# Mutating a minibinder against a Ger(x)C spore germination domain

The target is the Ger(x)C family spore germination C-terminal domain-containing protein from Bacillaceae.

Target sequence: GAAIIKGKTNKMIGFLNEEELDGLTWITGKGKGGLVKSFDKKTGQLIVYEIESMKSHIEPHVKGNNIFFDVHIESEGRLSENWVVSGNPLKNQFLQKVQKNSEKKVEHLVKNTVEKMQKEYKVDVAGFGNQLRIKRPRVWMRVKDNWDQTFSEVPINYDVKLMIKDYGTSGSNK

Starting binder: DDDDADLRMKVRPDPNDPDVVFVEVRHGDRRPRTFRVDYRRLMRETVRSSPRLFLEPVRASDDFLLLRVFRRRQ

The predicted pose of the binder on its target:
């Protein structure tokens, strides 16, 4: 896990477990690989999406005095299919289902991490404020002195797209 | 601007308190910042002290340090 240490006080103000660090990695787009684990609803078997790339784009939006963010996450990867007995990895419909399940898992990880930062710690570890400063600097100047409180309240929307490009093994119907 | 791509860390002990370290963090060519970290508190809440413990900065800004603590397997 990881400790969040406040620079002005030198105090640990929060903690992220390994799953929450995974969510942060997705938001920042700084991952160097890893796995996304989900389950096939029909079989209950484990599906493993192997991450080959990830990319994140945090887009601030301003409407009057209201600030909100869209988070767009994109990834390319491969499916480790040895554990899905009823699926045929060569079928497009199956691949779309796996992509959708993996996308929902990533969205869940990201949303849970951000909500913890917003509601429990009220600290912008993911850098939403920095994106506002870069992309909307006049708005940032208005809110920077109370950013932690503002960040705790801003709406954030998520759009996750994972593309499976390769199989780990040749798909086999049993 | 503020990019995590060139994040580097130096750790030095506090000569007056063996349970405190100073963590100097640098982003690229920017001036380094120093955080005072009470290792006793960090170890009690996260990981027990051992020679196989490692610290890794994950993110830093003007206001915070996210410091990963992990143990290397033999």

All structures and binding outcomes here are computer predictions, not measurements.

## Round 1

The binder received p.Leu67Tyr/p.Val69Asp, both in its last strand. Leu67 and Val69 made backbone hydrogen bonds with the target's Ala3 and Gly1, respectively, and Leu67 also rested against its Ile5.

Grafting these onto the starting design loosened its predicted grip, so they were dropped. No reliable pose emerged. A bulky ring or a new charge may have disturbed the strand pairing, but neither was tested alone.

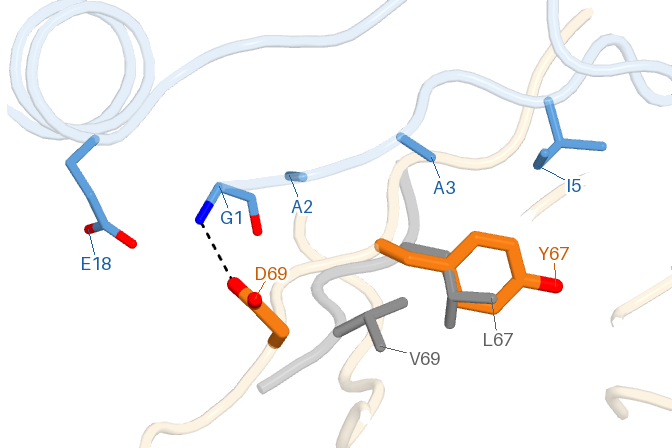
Close-up of p.Leu67Tyr/p.Val69Asp near the target's Gly1, Ala3 and Ile5, with old side chains gray, new ones orange and target residues blue. The close-ups each come from a single predicted structure, whose polar contacts are dashed; the text counts only contacts that most of the models share.

## Round 2

Next came p.Arg41Gln, at a helix position that grazed the target's Lys11 and Met12.

Carrying it, the binder was unchanged in predicted binding, and the starting design stayed. Gln41 touched the target's Met12 and hydrogen-bonded to its backbone, which apparently added little.

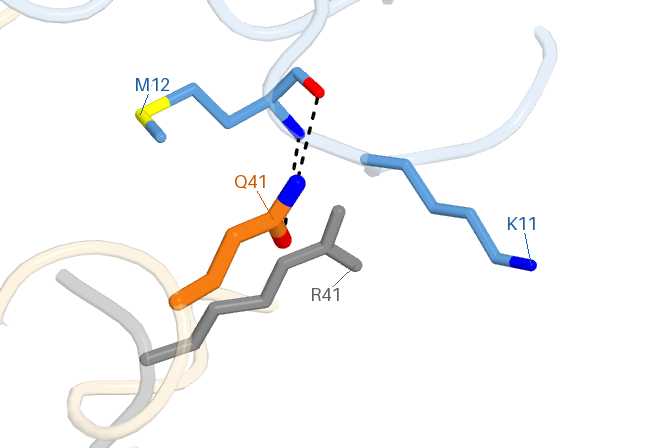
Close-up of p.Arg41Gln with the target's Lys11 and Met12.

## Round 3

In p.Asp1Ser/p.Met43Arg, the terminal Asp1 only brushed the target's Arg133, and helical Met43 had no stable target contact.

Predicted binding was better than the starting design's, and both mutations were kept. Ser1 brushed the target's Lys30, Arg43 stayed clear, and the binder's Leu42 reached the target's Ala3. These small differences neither explain the gain nor show which mutation mattered.

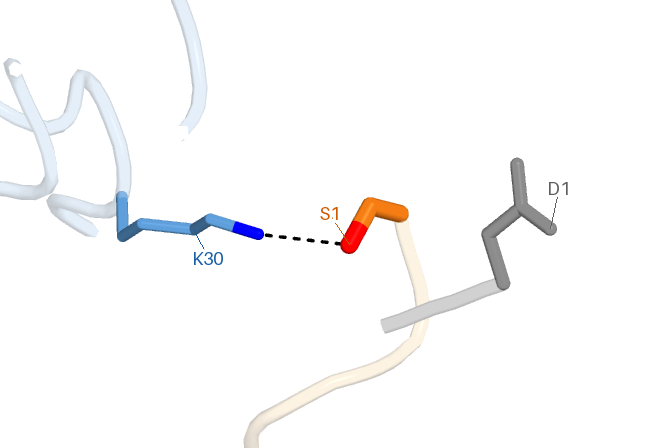
Close-up of p.Asp1Ser with the target's Lys30, the old binder overlaid on the new pose.

## Round 4

This round combined p.Met9Leu/p.Val69Leu. Met9, in the first strand, had no lasting target contact, while Val69 paired with the target's Gly1.

Adding them to the best design so far weakened its modelled hold, and they were discarded. Leu69 kept the backbone bond and Leu9 made no steady contact. Leucine favors strands less than valine does, a possible cost, though the position 9 change could equally be responsible.

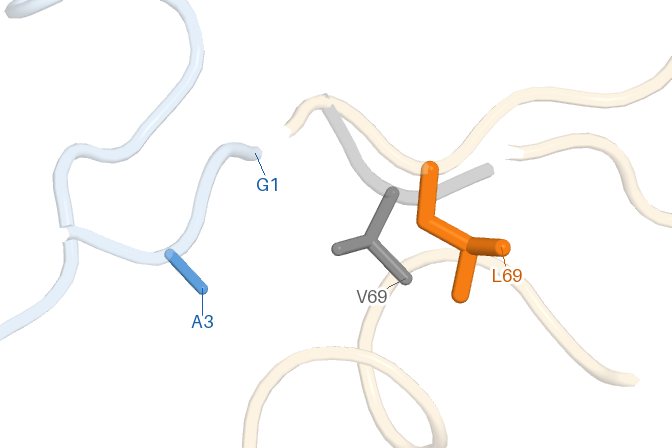
Close-up of p.Val69Leu with the target's Gly1 and Ala3.

## Round 5

The mutation p.Val37Leu lengthened a strand residue that lay against the target's Ile5.

With it, the binder was predicted to bind less well than the best design so far, so Val37 stayed. Leu37 still met that isoleucine, but the binder's Arg59 left the target's Thr28 and approached its similarly charged Lys30. The larger side chain may have nudged the binder into a poorer fit.

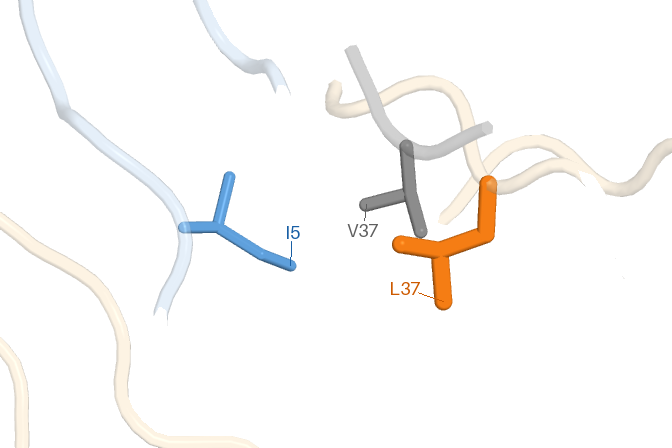
Close-up of p.Val37Leu with the target's Ile5.

## Round 6

With p.Ser1Gly, the binder lost a side chain that skimmed the target's Lys30.

Computed binding was on par with the best design so far, and Ser1 was retained. The new glycine's backbone hydrogen-bonded to the target's Lys30, but such a bond at a presumably mobile terminus may be worth little.

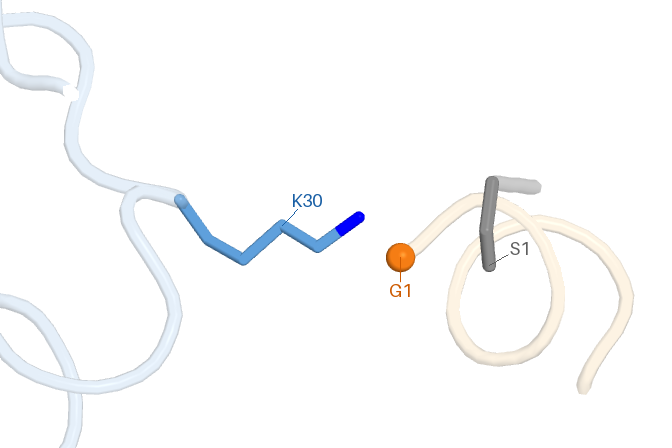
Close-up of p.Ser1Gly with the target's Lys30, the old binder overlaid on the new pose.

## Round 7

The mutation p.Ala60Val enlarged a strand residue with no consistent target contact.

Grafting it onto the best design so far improved the predicted grip, and it was carried forward. The pose shifted, with Val60 lightly touching the target's Leu24, Thr28, Lys30 and Val125. The binder's Asp4 gained backbone partners in the target's Gly1 and Glu18, while binder residues 33 to 35 lost contacts. Valine's strand preference and the repositioning plausibly mattered more than its own faint contacts.

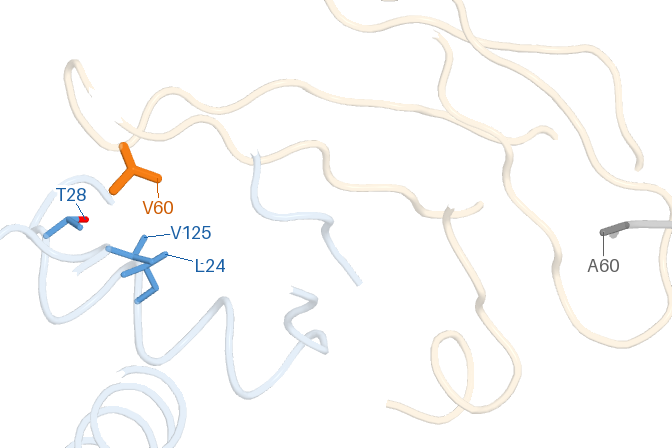
Close-up of p.Ala60Val with the target's Leu24, Thr28 and Val125, the old binder overlaid on the new pose.

## Round 8

Then came p.Ser49Val, at another strand position that did not steadily touch the target.

Carrying it, the binder improved in predicted binding and became the best design so far. Val49 also stayed off the interface. However, the binder's Pro13 and Tyr39 reached the target's Lys11 and Ile5, respectively, and Arg59 hydrogen-bonded to the backbone of the target's Val125. Asp4 lost its recent hydrogen bonds. The benefit was probably indirect, perhaps from a firmer binder sheet.

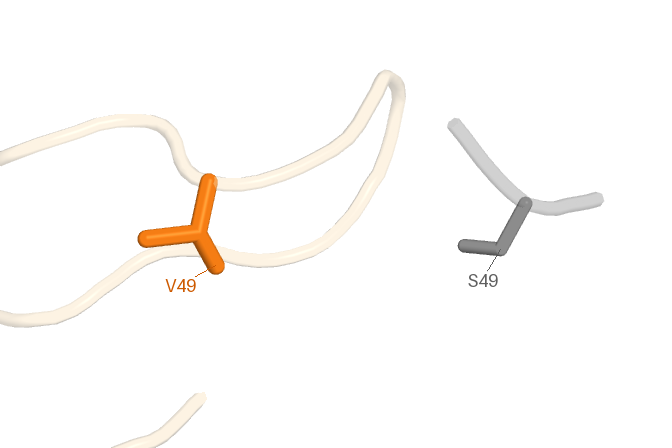
Close-up of p.Ser49Val, the old binder overlaid on the new pose, with no target residue near enough to draw.

## Round 9

The mutation p.Leu66Phe replaced a last-strand leucine nestled against the target's Ala2 and Val125.

Expected binding was worse than that of the best design so far, and Leu66 stayed. Phe66 contacted the target's Ile4, Leu24 and Val125, but the binder's Arg59 lost its hydrogen bond. The ring suited this hydrophobic patch chemically, yet was probably too bulky.

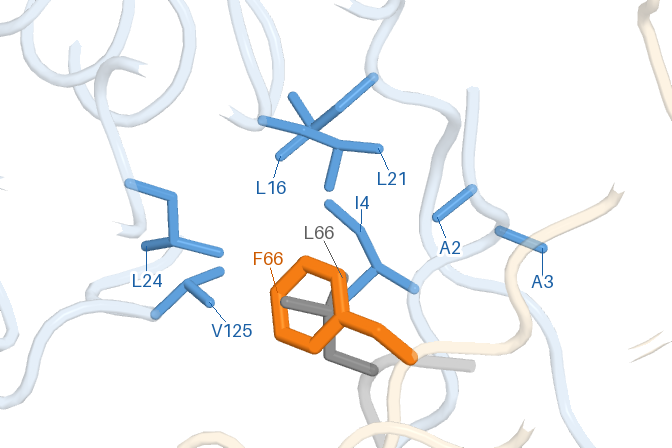
Close-up of p.Leu66Phe with target residues including Ala2, Ile4, Leu24 and Val125.

## Round 10

The same leucine, between the target's Ala2 and Val125, underwent p.Leu66Tyr.

This greatly loosened the predicted grip relative to the best design so far and was rejected. The pose moved, leaving Tyr66 against the target's Ala2 and Leu21 and away from its Val125. Adding a polar hydroxyl to an already large ring likely worsened the fit.

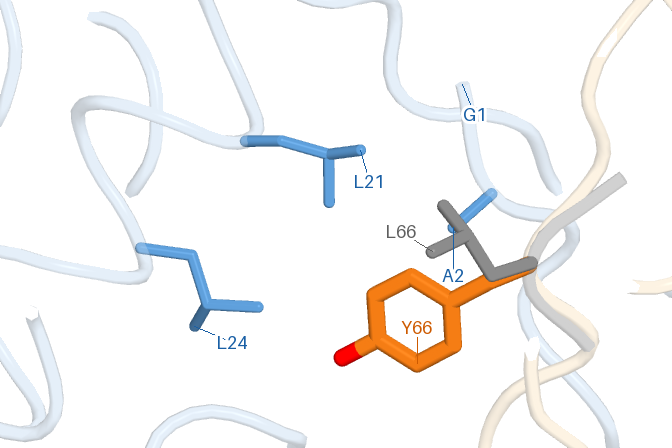
Close-up of p.Leu66Tyr with the target's Ala2, Leu21 and Leu24, the old binder overlaid on the new pose.

## Round 11

In p.Asp4Ala/p.Val11Tyr, helical Asp4 sat against the target's Glu18 despite their matching charges, and strand residue Val11 touched the target's Ile5 and Met12.

With both, the binder was essentially unchanged in modelled binding, and neither was kept. Ala4 kept its contact without the repulsion, and Tyr11 added a hydrogen bond to the target's Asn10. Lost contacts from the binder's Pro13, Pro18 and Tyr39 may have offset those gains.

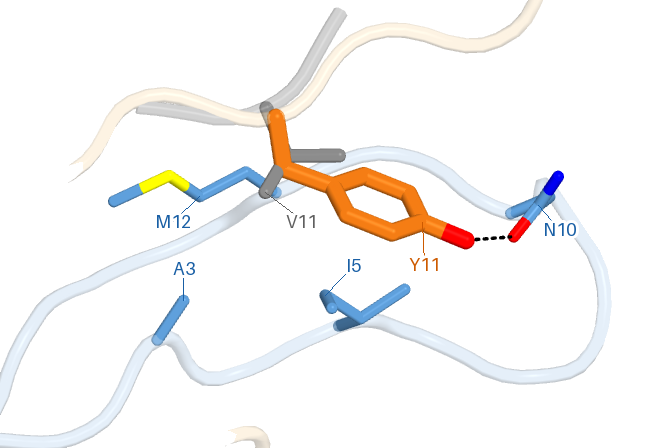
Close-up of p.Val11Tyr with the target's Ile5, Asn10 and Met12.

## Round 12

The mutation p.Leu66Arg again replaced the leucine touching the target's Ala2 and Val125.

Predicted binding was far worse than that of the best design so far, so it was discarded. In a shifted pose, Arg66 gave up both partners for the target's Leu21. Together, the substitutions here suggest a snug nonpolar site that resists bulk, especially with a polar or charged tip.

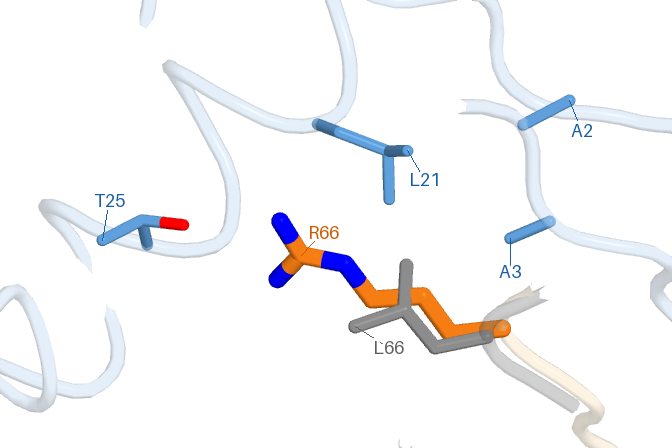
Close-up of p.Leu66Arg with the target's Ala2, Ala3, Leu21 and Thr25, the old binder overlaid on the new pose.

## Round 13

The mutation p.Arg68Tyr changed a last-strand arginine that formed a salt bridge with the target's Glu18 and leaned on its Leu21.

Grafting it onto the best design so far left the predicted grip about the same, and Arg68 stayed. Tyr68 lay against the target's Ala2 and Leu21, so nonpolar contact may have compensated for the salt bridge.

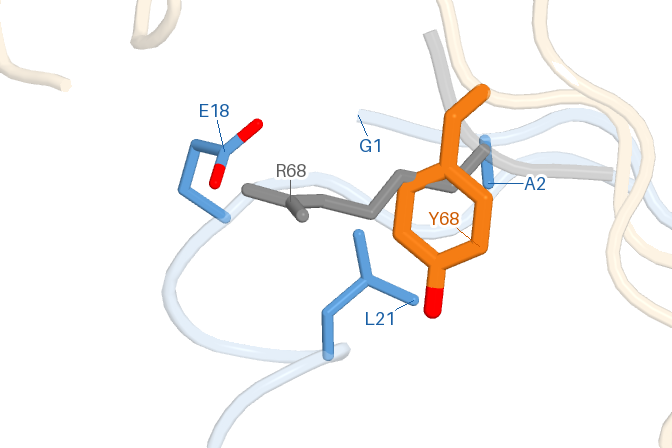
Close-up of p.Arg68Tyr with the target's Ala2, Glu18 and Leu21.

## Round 14

With p.Arg59Leu, the binder lost a strand arginine that touched the target's Val125 and hydrogen-bonded to its backbone, but sat near its positive Lys30.

Carrying leucine, the binder was predicted to match the best design so far, which stood. Leu59 only grazed the target's Leu24, Thr28 and Val125. Relief of charge repulsion may have balanced the lost bond.

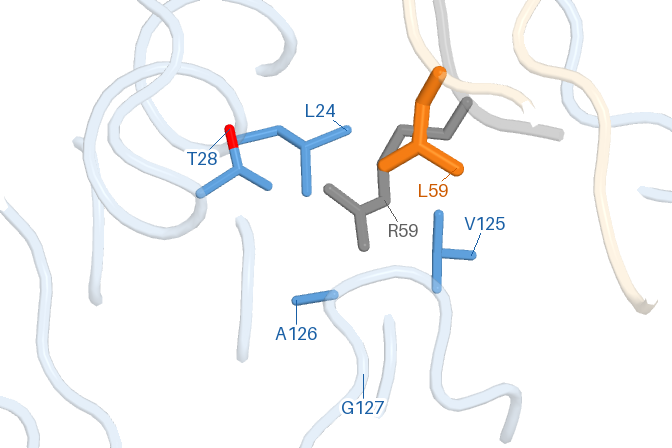
Close-up of p.Arg59Leu with the target's Leu24, Thr28 and Val125.

## Round 15

The mutation p.Leu67Met altered the residue that paired with the target's Ala3 and rested against its Ile5.

Computed binding was level with the best design so far, and Leu67 remained. Met67 preserved both interactions, suggesting that a flexible hydrophobic side chain serves equally well.

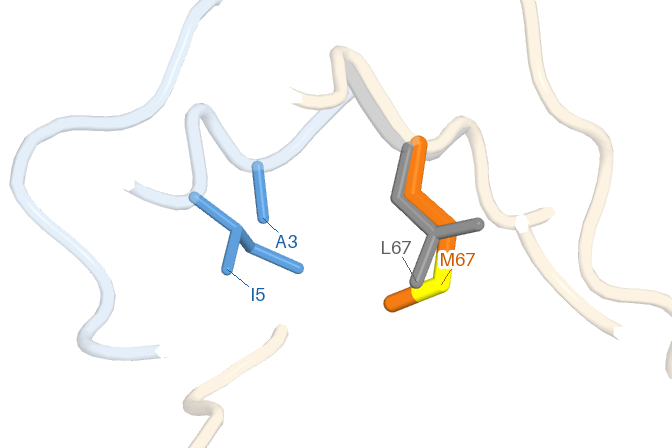
Close-up of p.Leu67Met with the target's Ala3 and Ile5.

## What this target wants

The overall best came from round 8 and carried p.Asp1Ser/p.Met43Arg/p.Ser49Val/p.Ala60Val. It had a confidently modelled interface and was predicted to bind far better than the start.

Final binder: SDDDADLRMKVRPDPNDPDVVFVEVRHGDRRPRTFRVDYRRLRRETVRVSPRLFLEPVRVSDDFLLLRVFRRRQ

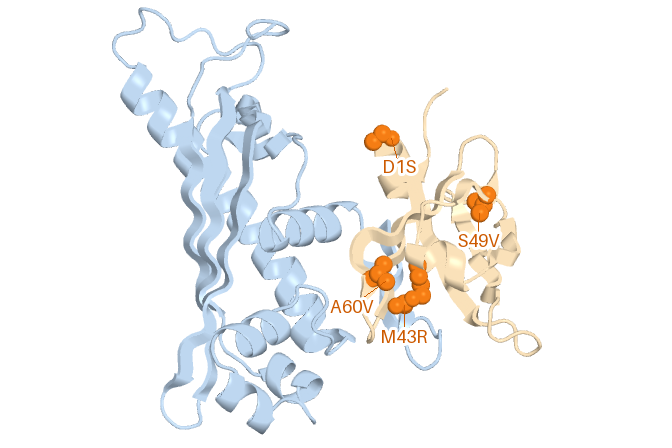
The final complex, with the target pale blue, the binder pale orange and side chains that differ from the start as orange spheres.

The predictions favor a binder strand paired with the target's N-terminal strand, with Asp63, Leu65, Leu67 and Val69 making backbone bonds to the target's Gly7, Ile5, Ala3 and Gly1, respectively. Nonpolar side chains complete the fit: the binder's Val11, Tyr39, Leu65 and Leu67 gather around the target's Ile5, while Phe64 and Leu66 meet its Val125.

Binder position 66 preferred leucine to every alternative tried. Position 67 accepted leucine or methionine, 68 arginine or tyrosine, and 59 arginine or leucine. Valines at strand positions 49 and 60 improved predicted binding with little or no direct contact.

The predictions argue against aromatic or charged residues at binder position 66, leucine at 37, and the tested double mutations involving Val69. They also give little reason to chase extra hydrogen bonds at the interface's margins.